Interviewer: The target is the epsilon chain of a bacterial ATP synthase, possibly just one domain of it. Its sequence is: MRLTILSPRGKLLDSEVDSLIMPFKKGYIGIKNNHQSMTGLIMPGALWVKNKNKEEVRFVSNGFAEVKDNEILLLTDASEEKSKIDMKRAEESLKRAKARLLERDSNKKRAEESLKRAKARLDVVKGEFLNVVK
The starting binder is a minibinder of 93 residues: SDYHFLNLPQLAMQMRAEGVKRKDIEDVLIMVHSFVRLGKVTEEELLKKVRKLLKKKGQSDETIEIVIEMIKDIIKRAEENGEMNKLDDDDDD

Here is the predicted structure of the unmutated complex.
């Protein structure tokens, strides 16, 4: 099946894949060949990609996925390979989001979304999602 | 969630129904998504680029107008919900 990842900055990935595990709003869903058609909101999390004997993990942000006819279209605000994630910057973003959640006059919804993105990046770079998804 | 303000999937489905090729659908989606999140061009410039692309690819004026009206609706909804030019909070540093 074919995975295409689009972002505001361009096409990030366009490749043949054997299986995916995707962070849909309602939970992680495994996608293989001949999966029934579906669409859904994507939450910040790990995208797991298997092709032949190779497994890769990358961060995906908020977005939307369409699964149809062995084609997966993922529209997302951002996606980053594990090796390209700046762990220190993600840790700083996490601290800022937590601090904003404690502030009386902060936009807590925006801070919660920032927290989700920062936590997801850290989980990908540290490999911790592998233990949670199982 | 915040992503429901972007009707990009519905735009993709409509373009497919009009017979627009996948590559051109992807290009339009990137242009619209980029405009909404990054805002580096004016709406007029965006719509002109989309019209030019679809006309160059042989789409009818009727098809082009359907796509343009959907893009305008996407932009209007994003403006009403305060989602224009907001990629995410970790970009605010």
How does that starting design sit?

Designer: First, a caution: every structure and every verdict here comes from computation, not from a binding measurement, so whether any of these designs really binds is unknown. In the model, two binder helices lie across the target's strands. Helix 1 places L8 and P9 against the target's L75 and F64, and its R16 pairs with E66. Helix 2 sets L29 and I30 against L6, while R22 pairs with E71, E26 with K11 and R37 with D77. At the end of the chain, an acidic tail reaches the target's arginines: D88 and D90 pair with R117, and D89 with R110.

Interviewer: Start at the head of that tail, with L to I at position 87. Would this swap hurt the binder's grip on the target?

Designer: No, binding is predicted to hold steady, and the starting design stays the incumbent. L87 rests on the target's D77; I87 rests on D77 and also P8. Both side chains are greasy and equal in size, which probably explains why so little changes.

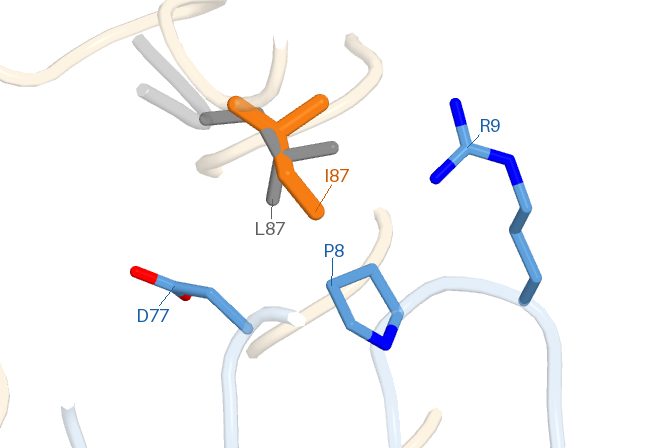
L to I at binder position 87, near target residues P8, R9 and D77, with the old side chain in gray, the new one in orange and the target in blue. Throughout, dashed lines are the polar contacts of just the one model drawn; the description keeps to bonds found in a majority of the models.

Interviewer: The next design has two swaps: L to Y at position 29 in helix 2, and D to Q at position 88 in the tail. Is the pair likely to make the binder stickier toward the target?

Designer: No, it is predicted to be far less sticky, and the incumbent stays. L29 sits on the target's L6 and L75; Y29 keeps L6 but trades L75 for L73. D88 loses its contact and salt bridge with R117, since Q has no charge to offer. D91 picks up R100 and R110 instead. A bulkier, more polar side chain among leucines may be part of the trouble, but this design alone can't separate the two swaps.

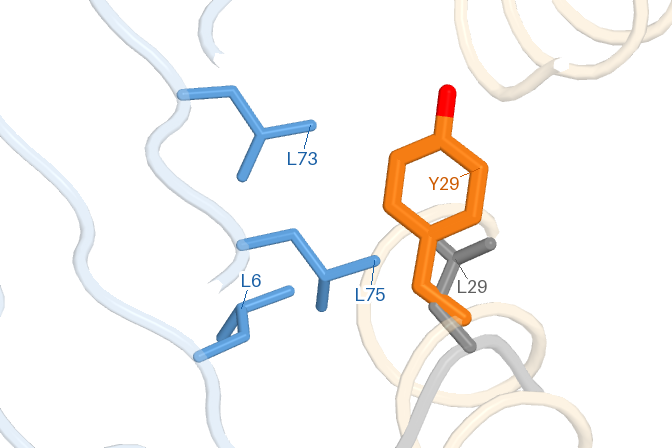
L to Y at binder position 29, shown with target residues L6, L73 and L75.

Interviewer: Now E to P at position 26, in the middle of helix 2. Claim: this variant and the incumbent bind the target about equally. True or false?

Designer: False; the variant is predicted to bind worse, so it is dropped. E26 pairs with the target's K11 and leans on L6, though it also sits near the like-charged D14. P26 keeps only L6, and nearby R22 loses its hydrogen bond to T4. Proline has no charge for K11 and is a poor fit inside a helix, so both effects could contribute.

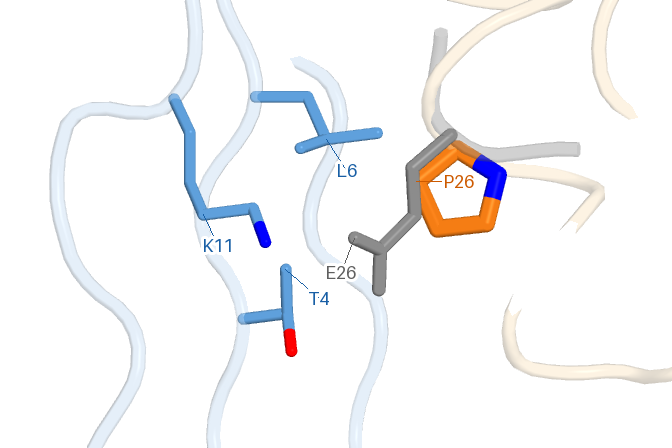
E to P at binder position 26, shown with target residues T4, L6 and K11.

Interviewer: Go to the start of helix 1, with Y to E at position 3. Is binding tightened or loosened?

Designer: Tightened, according to the prediction, and this design becomes the incumbent. Y3 lies against the target's N62 and G63. E3 gives that up and only grazes K25 and L41. Elsewhere, F5 gains contact with D77, E26 is no longer crowded by D14, and R22 loses its hydrogen bond to T4. A negative side chain near K25 is a sensible match, but such light contacts don't fully account for the gain.

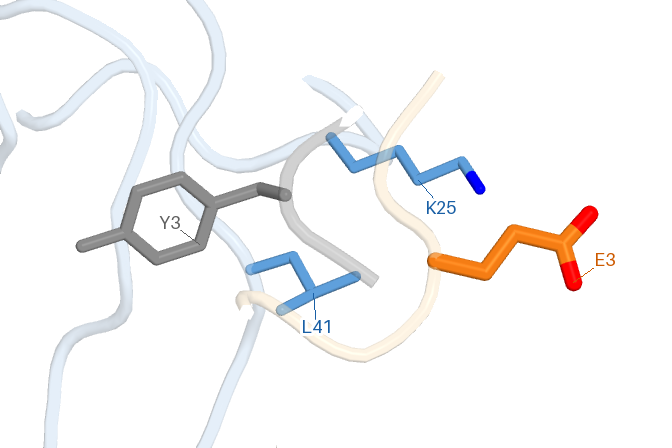
Y to E at binder position 3, with the old binder laid onto the new pose, near target residues K25 and L41.

Interviewer: Back in helix 2, take I to T at position 30. What is the expected outcome relative to the incumbent?

Designer: Likely comparable, so the incumbent stays. I30 presses on the target's L6 and G10, whereas the smaller, more polar T30 only skims L6, S7 and G10. E26 also loses its salt bridge with K11, and D92 loses one with R89. On the other side, R16 is no longer close to the like-charged K68. On contacts alone I would expect a drop, so they don't explain the level result.

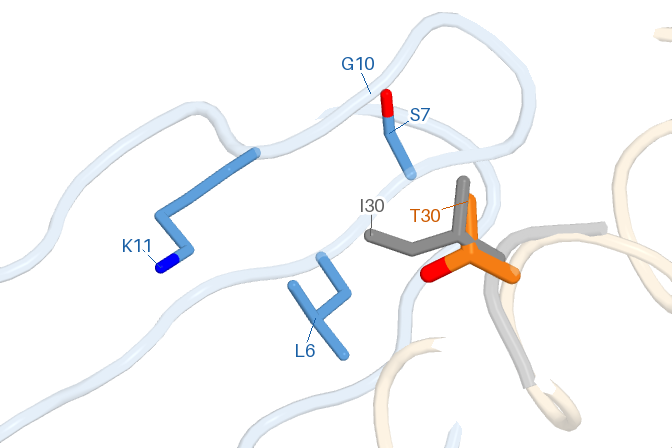
I to T at binder position 30, shown with target residues L6, S7, G10 and K11.

Interviewer: Next is D to M at position 90, in the tail. Would it hurt the binder's grip?

Designer: No, the forecast is a steady grip, with the incumbent unchanged. D90 only brushes the target's R110 in this incumbent. M90 settles against R89, A90 and R121, but D91 loses its salt bridge with R117. The new greasy contact and the lost charge pairing may roughly cancel.

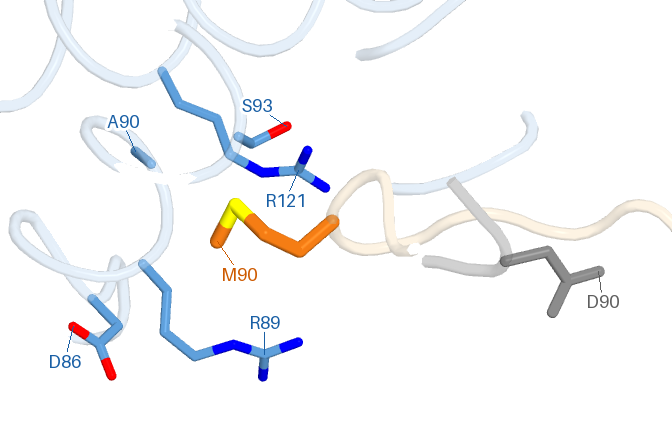
D to M at binder position 90, with the old binder laid onto the new pose, near target residues D86, R89, A90, S93 and R121.

Interviewer: M to Q at position 13, in helix 1: likely to make the binder stickier?

Designer: Likely unchanged, by the prediction, and the incumbent stays. M13 has no lasting contact with the target, and Q13 merely brushes E66. Around it, R22 regains its hydrogen bond to T4, L29 meets L6 and I30 meets K11, while H33 loses L75. A residue with so little contact probably has little to lose.

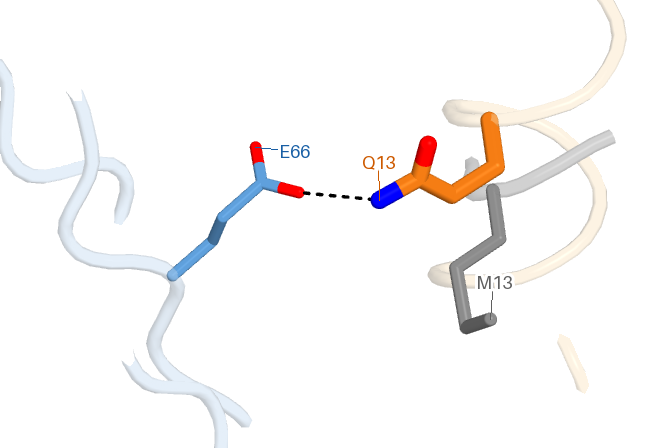
M to Q at binder position 13, shown with target residue E66.

Interviewer: Now D to Q at position 88, this time by itself. Claim: it and the incumbent bind about equally. True or false?

Designer: True, about equally, as far as the model can tell; the incumbent stays. Neither D88 nor Q88 holds a steady contact with the target here, so removing the charge costs no visible pairing.

Interviewer: Does that bear on the earlier design that had Y29 as well?

Designer: It shifts suspicion toward Y29 for that large predicted loss. It isn't proof, because there D88 started out paired with R117, in a different incumbent.

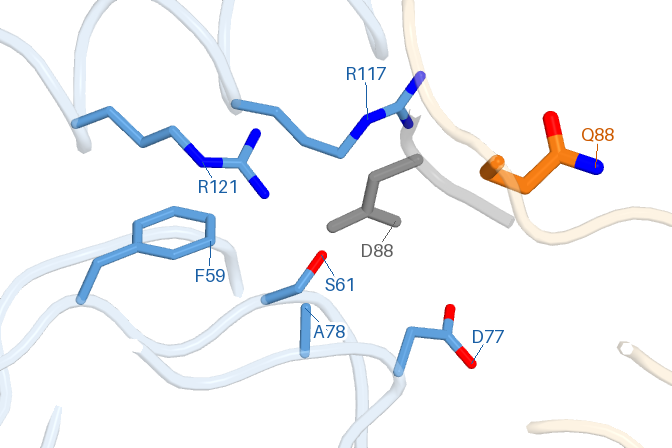
D to Q at binder position 88, shown with target residues F59, S61, D77, A78, R117 and R121.

Interviewer: D to Q at position 90, then. Tightened or loosened?

Designer: Seemingly neither, in the prediction, so the incumbent stays. D90's faint touch on the target's R110 becomes a contact between Q90 and R121. The neighbors reshuffle: D91 gains a salt bridge with R89 but loses the one with R117, along with its backbone hydrogen bond to R96. With so many arginines nearby, one pairing may substitute for another.

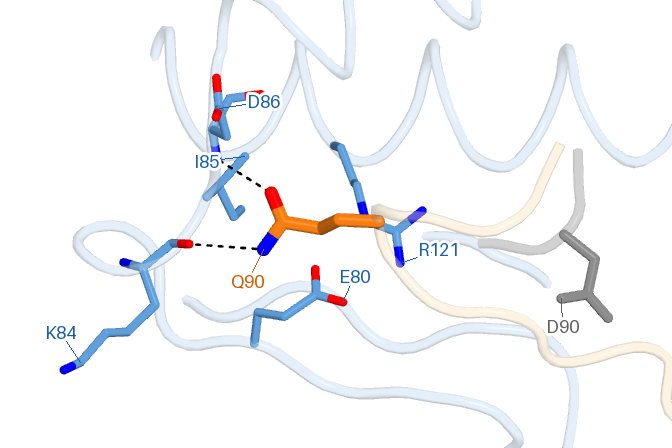
D to Q at binder position 90, with the old binder laid onto the new pose, near target residues E80, K84, I85, D86 and R121.

Interviewer: Two tail swaps together: D to Q at position 89 and D to N at position 92. What is the expected outcome against the incumbent?

Designer: Likely comparable, and the incumbent stays. D89 has no steady contact, and Q89 just touches the target's R110. D92 does have work to lose, namely salt bridges with R89 and R96; the uncharged N92 only skims R89. But D93 now pairs with R96, which may cover part of the loss.

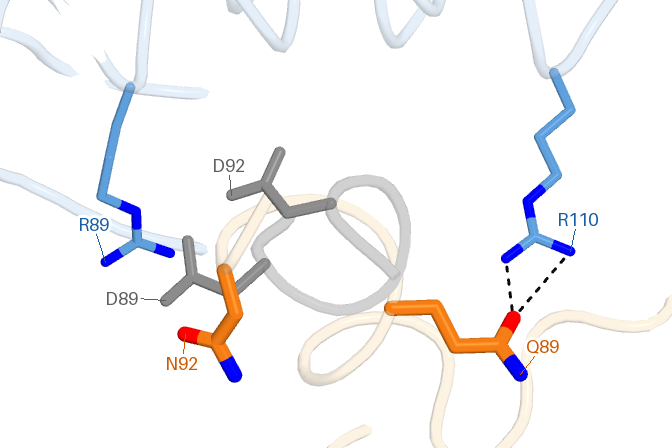
D to Q at binder position 89 and D to N at position 92, with the old binder laid onto the new pose, near target residues R89 and R110.

Interviewer: Another pair, one in each helix: F to M at position 5 and R to H at position 22. Would they hurt the grip?

Designer: Yes, together they are predicted to weaken binding, so the incumbent stays. F5 covers a broad patch of the target: N62, G63, F64, L75, T76 and D77. M5 keeps only G63. R22 pairs with E71 and its side chain hydrogen-bonds to the backbone of I72; H22 just grazes E71. Losing a large aromatic and a firm positive charge could each hurt, and nothing here separates them.

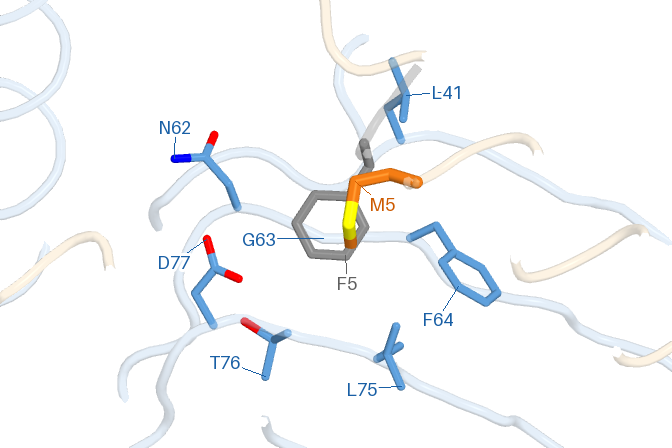
F to M at binder position 5, shown with target residues L41, N62, G63, F64, L75, T76 and D77.

Interviewer: D to E at position 88 keeps the charge and lengthens the side chain. Is the binder likely to be stickier?

Designer: Likely unchanged, the model says, and the incumbent stays. D88 has no steady contact, while E88 forms a salt bridge with the target's R117, and its backbone hydrogen-bonds to the same residue. The extra length may help it reach, yet the added contacts bring no predicted gain.

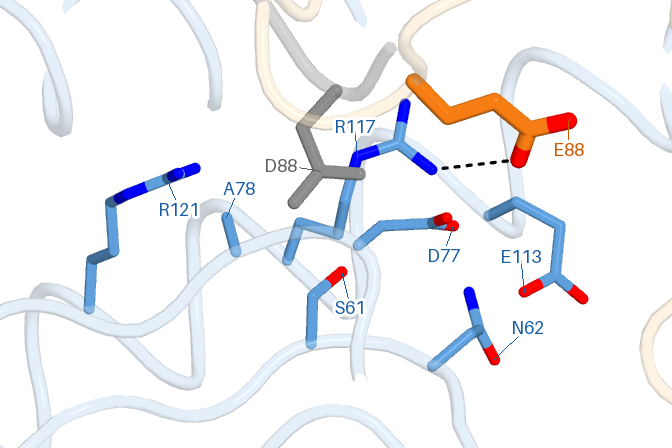
D to E at binder position 88, shown with target residues S61, N62, D77, A78, E113, R117 and R121.

Interviewer: Next, P to A at position 9 in helix 1, with D to Q at position 89 in the tail. Claim: this design and the incumbent bind about equally. True or false?

Designer: False; this one is predicted to bind better, and it becomes the incumbent. A9 still rests on the target's F64, as P9 did, and Q89 now lies against R110. At the start of the chain, D2 pairs with K25 and meets L41, as does L6. Alanine suits a helix better than proline, which may help, but the credit belongs to the pair. Q89 has appeared before only alongside N92, in a design that came out level.

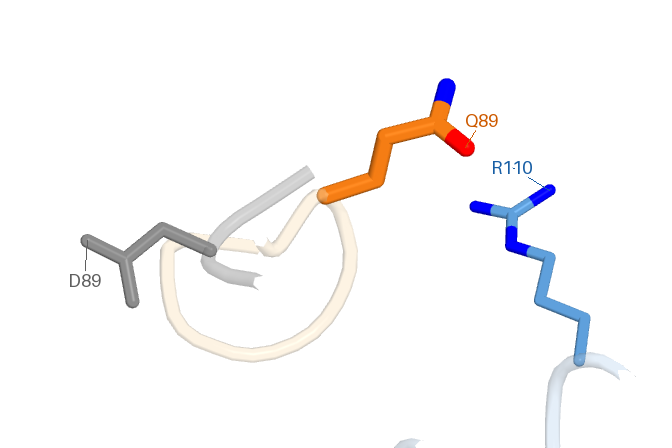
D to Q at binder position 89, with the old binder laid onto the new pose, near target residue R110.

Interviewer: L to N at position 8 in helix 1, plus L to F at position 38 in helix 2. Tightened or loosened?

Designer: Seemingly neither, on the computed outcome, and the incumbent stays. N8 still touches the target's F64 and L75, and F38 still covers P8 and R9, just as the leucines did. In the tail, Q89 lets go of R110 while D91 pairs with it. The preserved contacts fit a level result, though one swap could be masking the other.

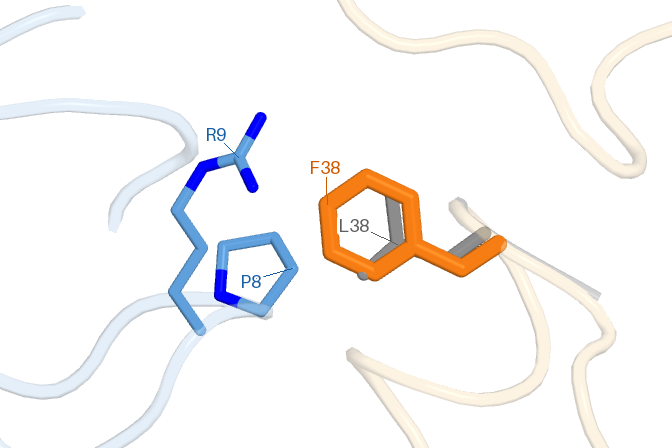
L to F at binder position 38, shown with target residues P8 and R9.

Interviewer: A to F at position 12, in helix 1. What is the expected outcome?

Designer: Likely comparable to the incumbent, which stays. A12 barely reaches the target's F64, while F12 spreads over F64, E66 and L73. That is more aromatic surface against the target, yet no predicted benefit follows, and the contacts don't say why.

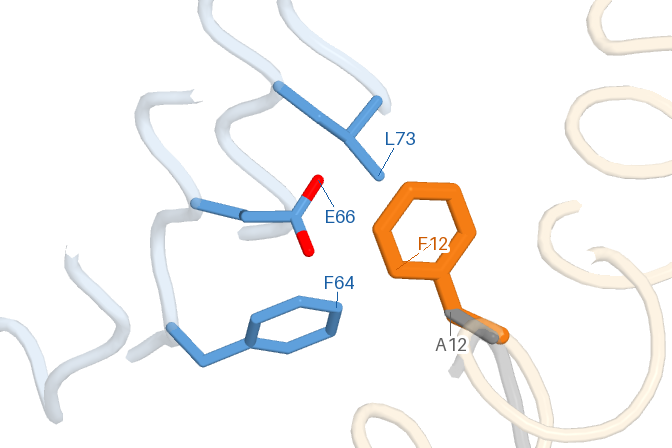
A to F at binder position 12, shown with target residues F64, E66 and L73.

Interviewer: K to D at position 23 in helix 2, with D to E at position 91 in the tail. Would they hurt the grip?

Designer: No, it should hold steady, by the prediction, and the incumbent stays. K23 only grazes the target's K11, and D23 only grazes R2. D91 pairs with R117 and R121; E91 pairs with R110 instead. D88 also moves its salt bridge from R117 to R110. The tail seems to exchange one arginine for another at little cost.

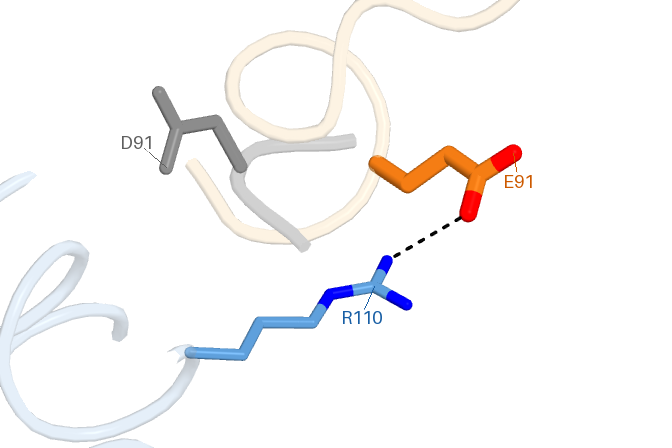
D to E at binder position 91, with the old binder laid onto the new pose, near target residue R110.

Interviewer: A to Q at position 9, together with D to E at position 90. Stickier?

Designer: Likely unchanged, so the incumbent stays. Q9 keeps the target's F64 and adds a hydrogen bond to T39. D90 has salt bridges with R100 and R110 and a backbone hydrogen bond to R96; E90 holds none of them, though D93 picks up R110. The gain at 9 may offset losses in the tail, but the pair can't show that.

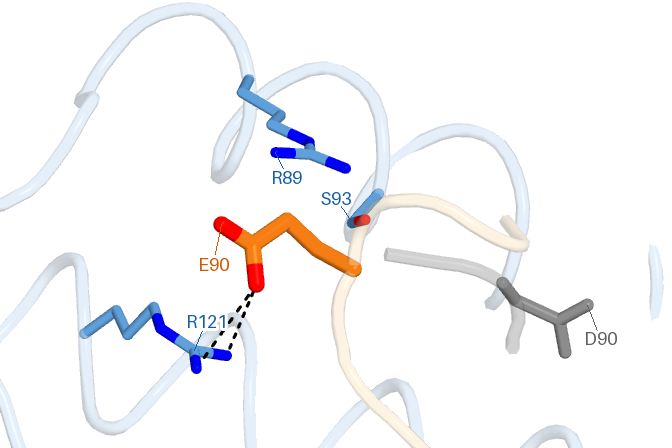
D to E at binder position 90, with the old binder laid onto the new pose, near target residues R89, S93 and R121.

Interviewer: Two acids go at once: D to A at position 88 and D to S at position 90. Claim: about equal to the incumbent. True or false?

Designer: True, about equal in the prediction, and the incumbent stays. D88 gives up its salt bridge with the target's R117, though also its closeness to the like-charged D77. D90 gives up R100 and R110, and S90 only brushes R89. D91 loses R117 too. Those are real losses on paper, and the contacts don't explain why the outcome holds.

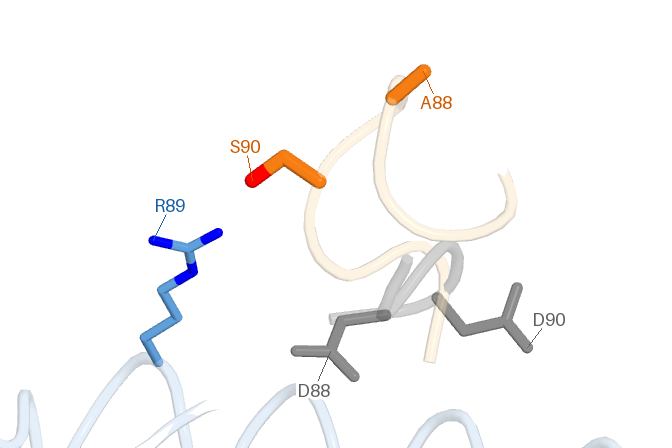
D to A at binder position 88 and D to S at position 90, with the old binder laid onto the new pose, near target residue R89.

Interviewer: And L to E at position 6, in helix 1. Tightened or loosened?

Designer: Seemingly neither, as predicted, and the incumbent stays. L6 and E6 both lie against the target's L41. F5 loses L75 and I30 loses K11, but the modelled outcome doesn't move. Keeping the L41 contact may be enough at this spot.

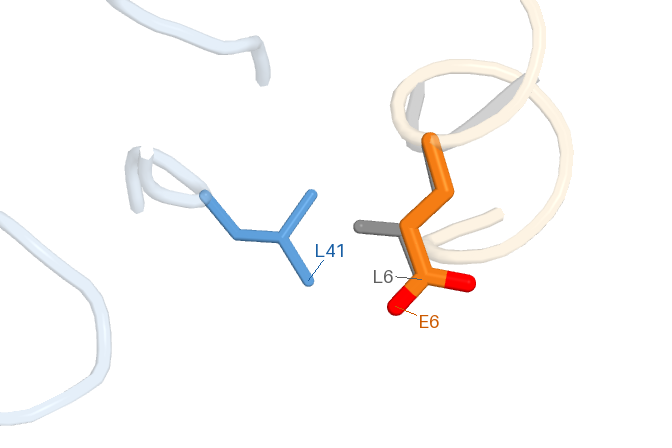
L to E at binder position 6, shown with target residue L41.

Interviewer: Which design stands at the end?

Designer: The one with E3, A9 and Q89, predicted to bind far better than the starting design. Its sequence is: SDEHFLNLAQLAMQMRAEGVKRKDIEDVLIMVHSFVRLGKVTEEELLKKVRKLLKKKGQSDETIEIVIEMIKDIIKRAEENGEMNKLDQDDDD

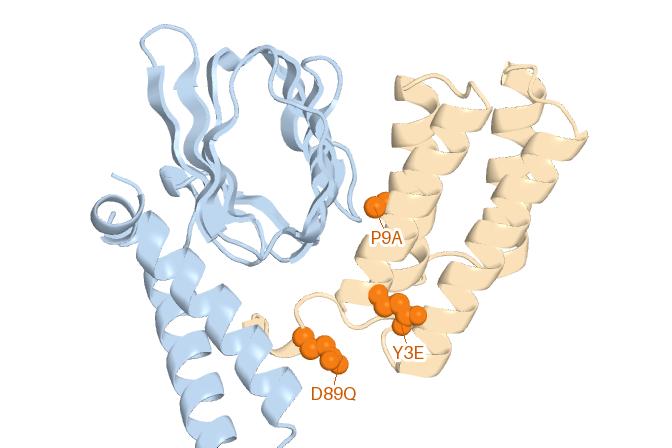
The whole final complex, with the target in pale blue, the binder in pale orange and the side chains that differ from the start as orange spheres.

Interviewer: So what does this target want from a binder?

Designer: The predictions favor two helices on the strands, with charges matched around a greasy center. In helix 1, keep a large aromatic at 5, over G63, F64 and L75. In helix 2, keep R22 facing E71. Those two were only tested together, so their separate weights are open. Keep E26 opposite K11, and avoid proline there. Leucine at 29 looks wise beside L6; tyrosine is the likelier culprit in the worst design, though not proven.

At the start of helix 1, an acid at 3 near K25 is favored over tyrosine, the one gain that traces to a single swap. Alanine at 9 with glutamine at 89 is favored as a pair.

Other spots look tolerant: 6, 12, 13 and 30 each accept a change, and 8 and 38 accept one together. R16, H33, S34 and R37 make sensible contacts with E66, D77 and P8, but they were never varied.

The tail suits the target's arginines, yet no single acid at 88 or 90 seems essential. Removing the whole acidic stretch was never tried, so I would keep most of it. And don't chase contacts for their own sake: F12 and E88 both add some, with no predicted gain.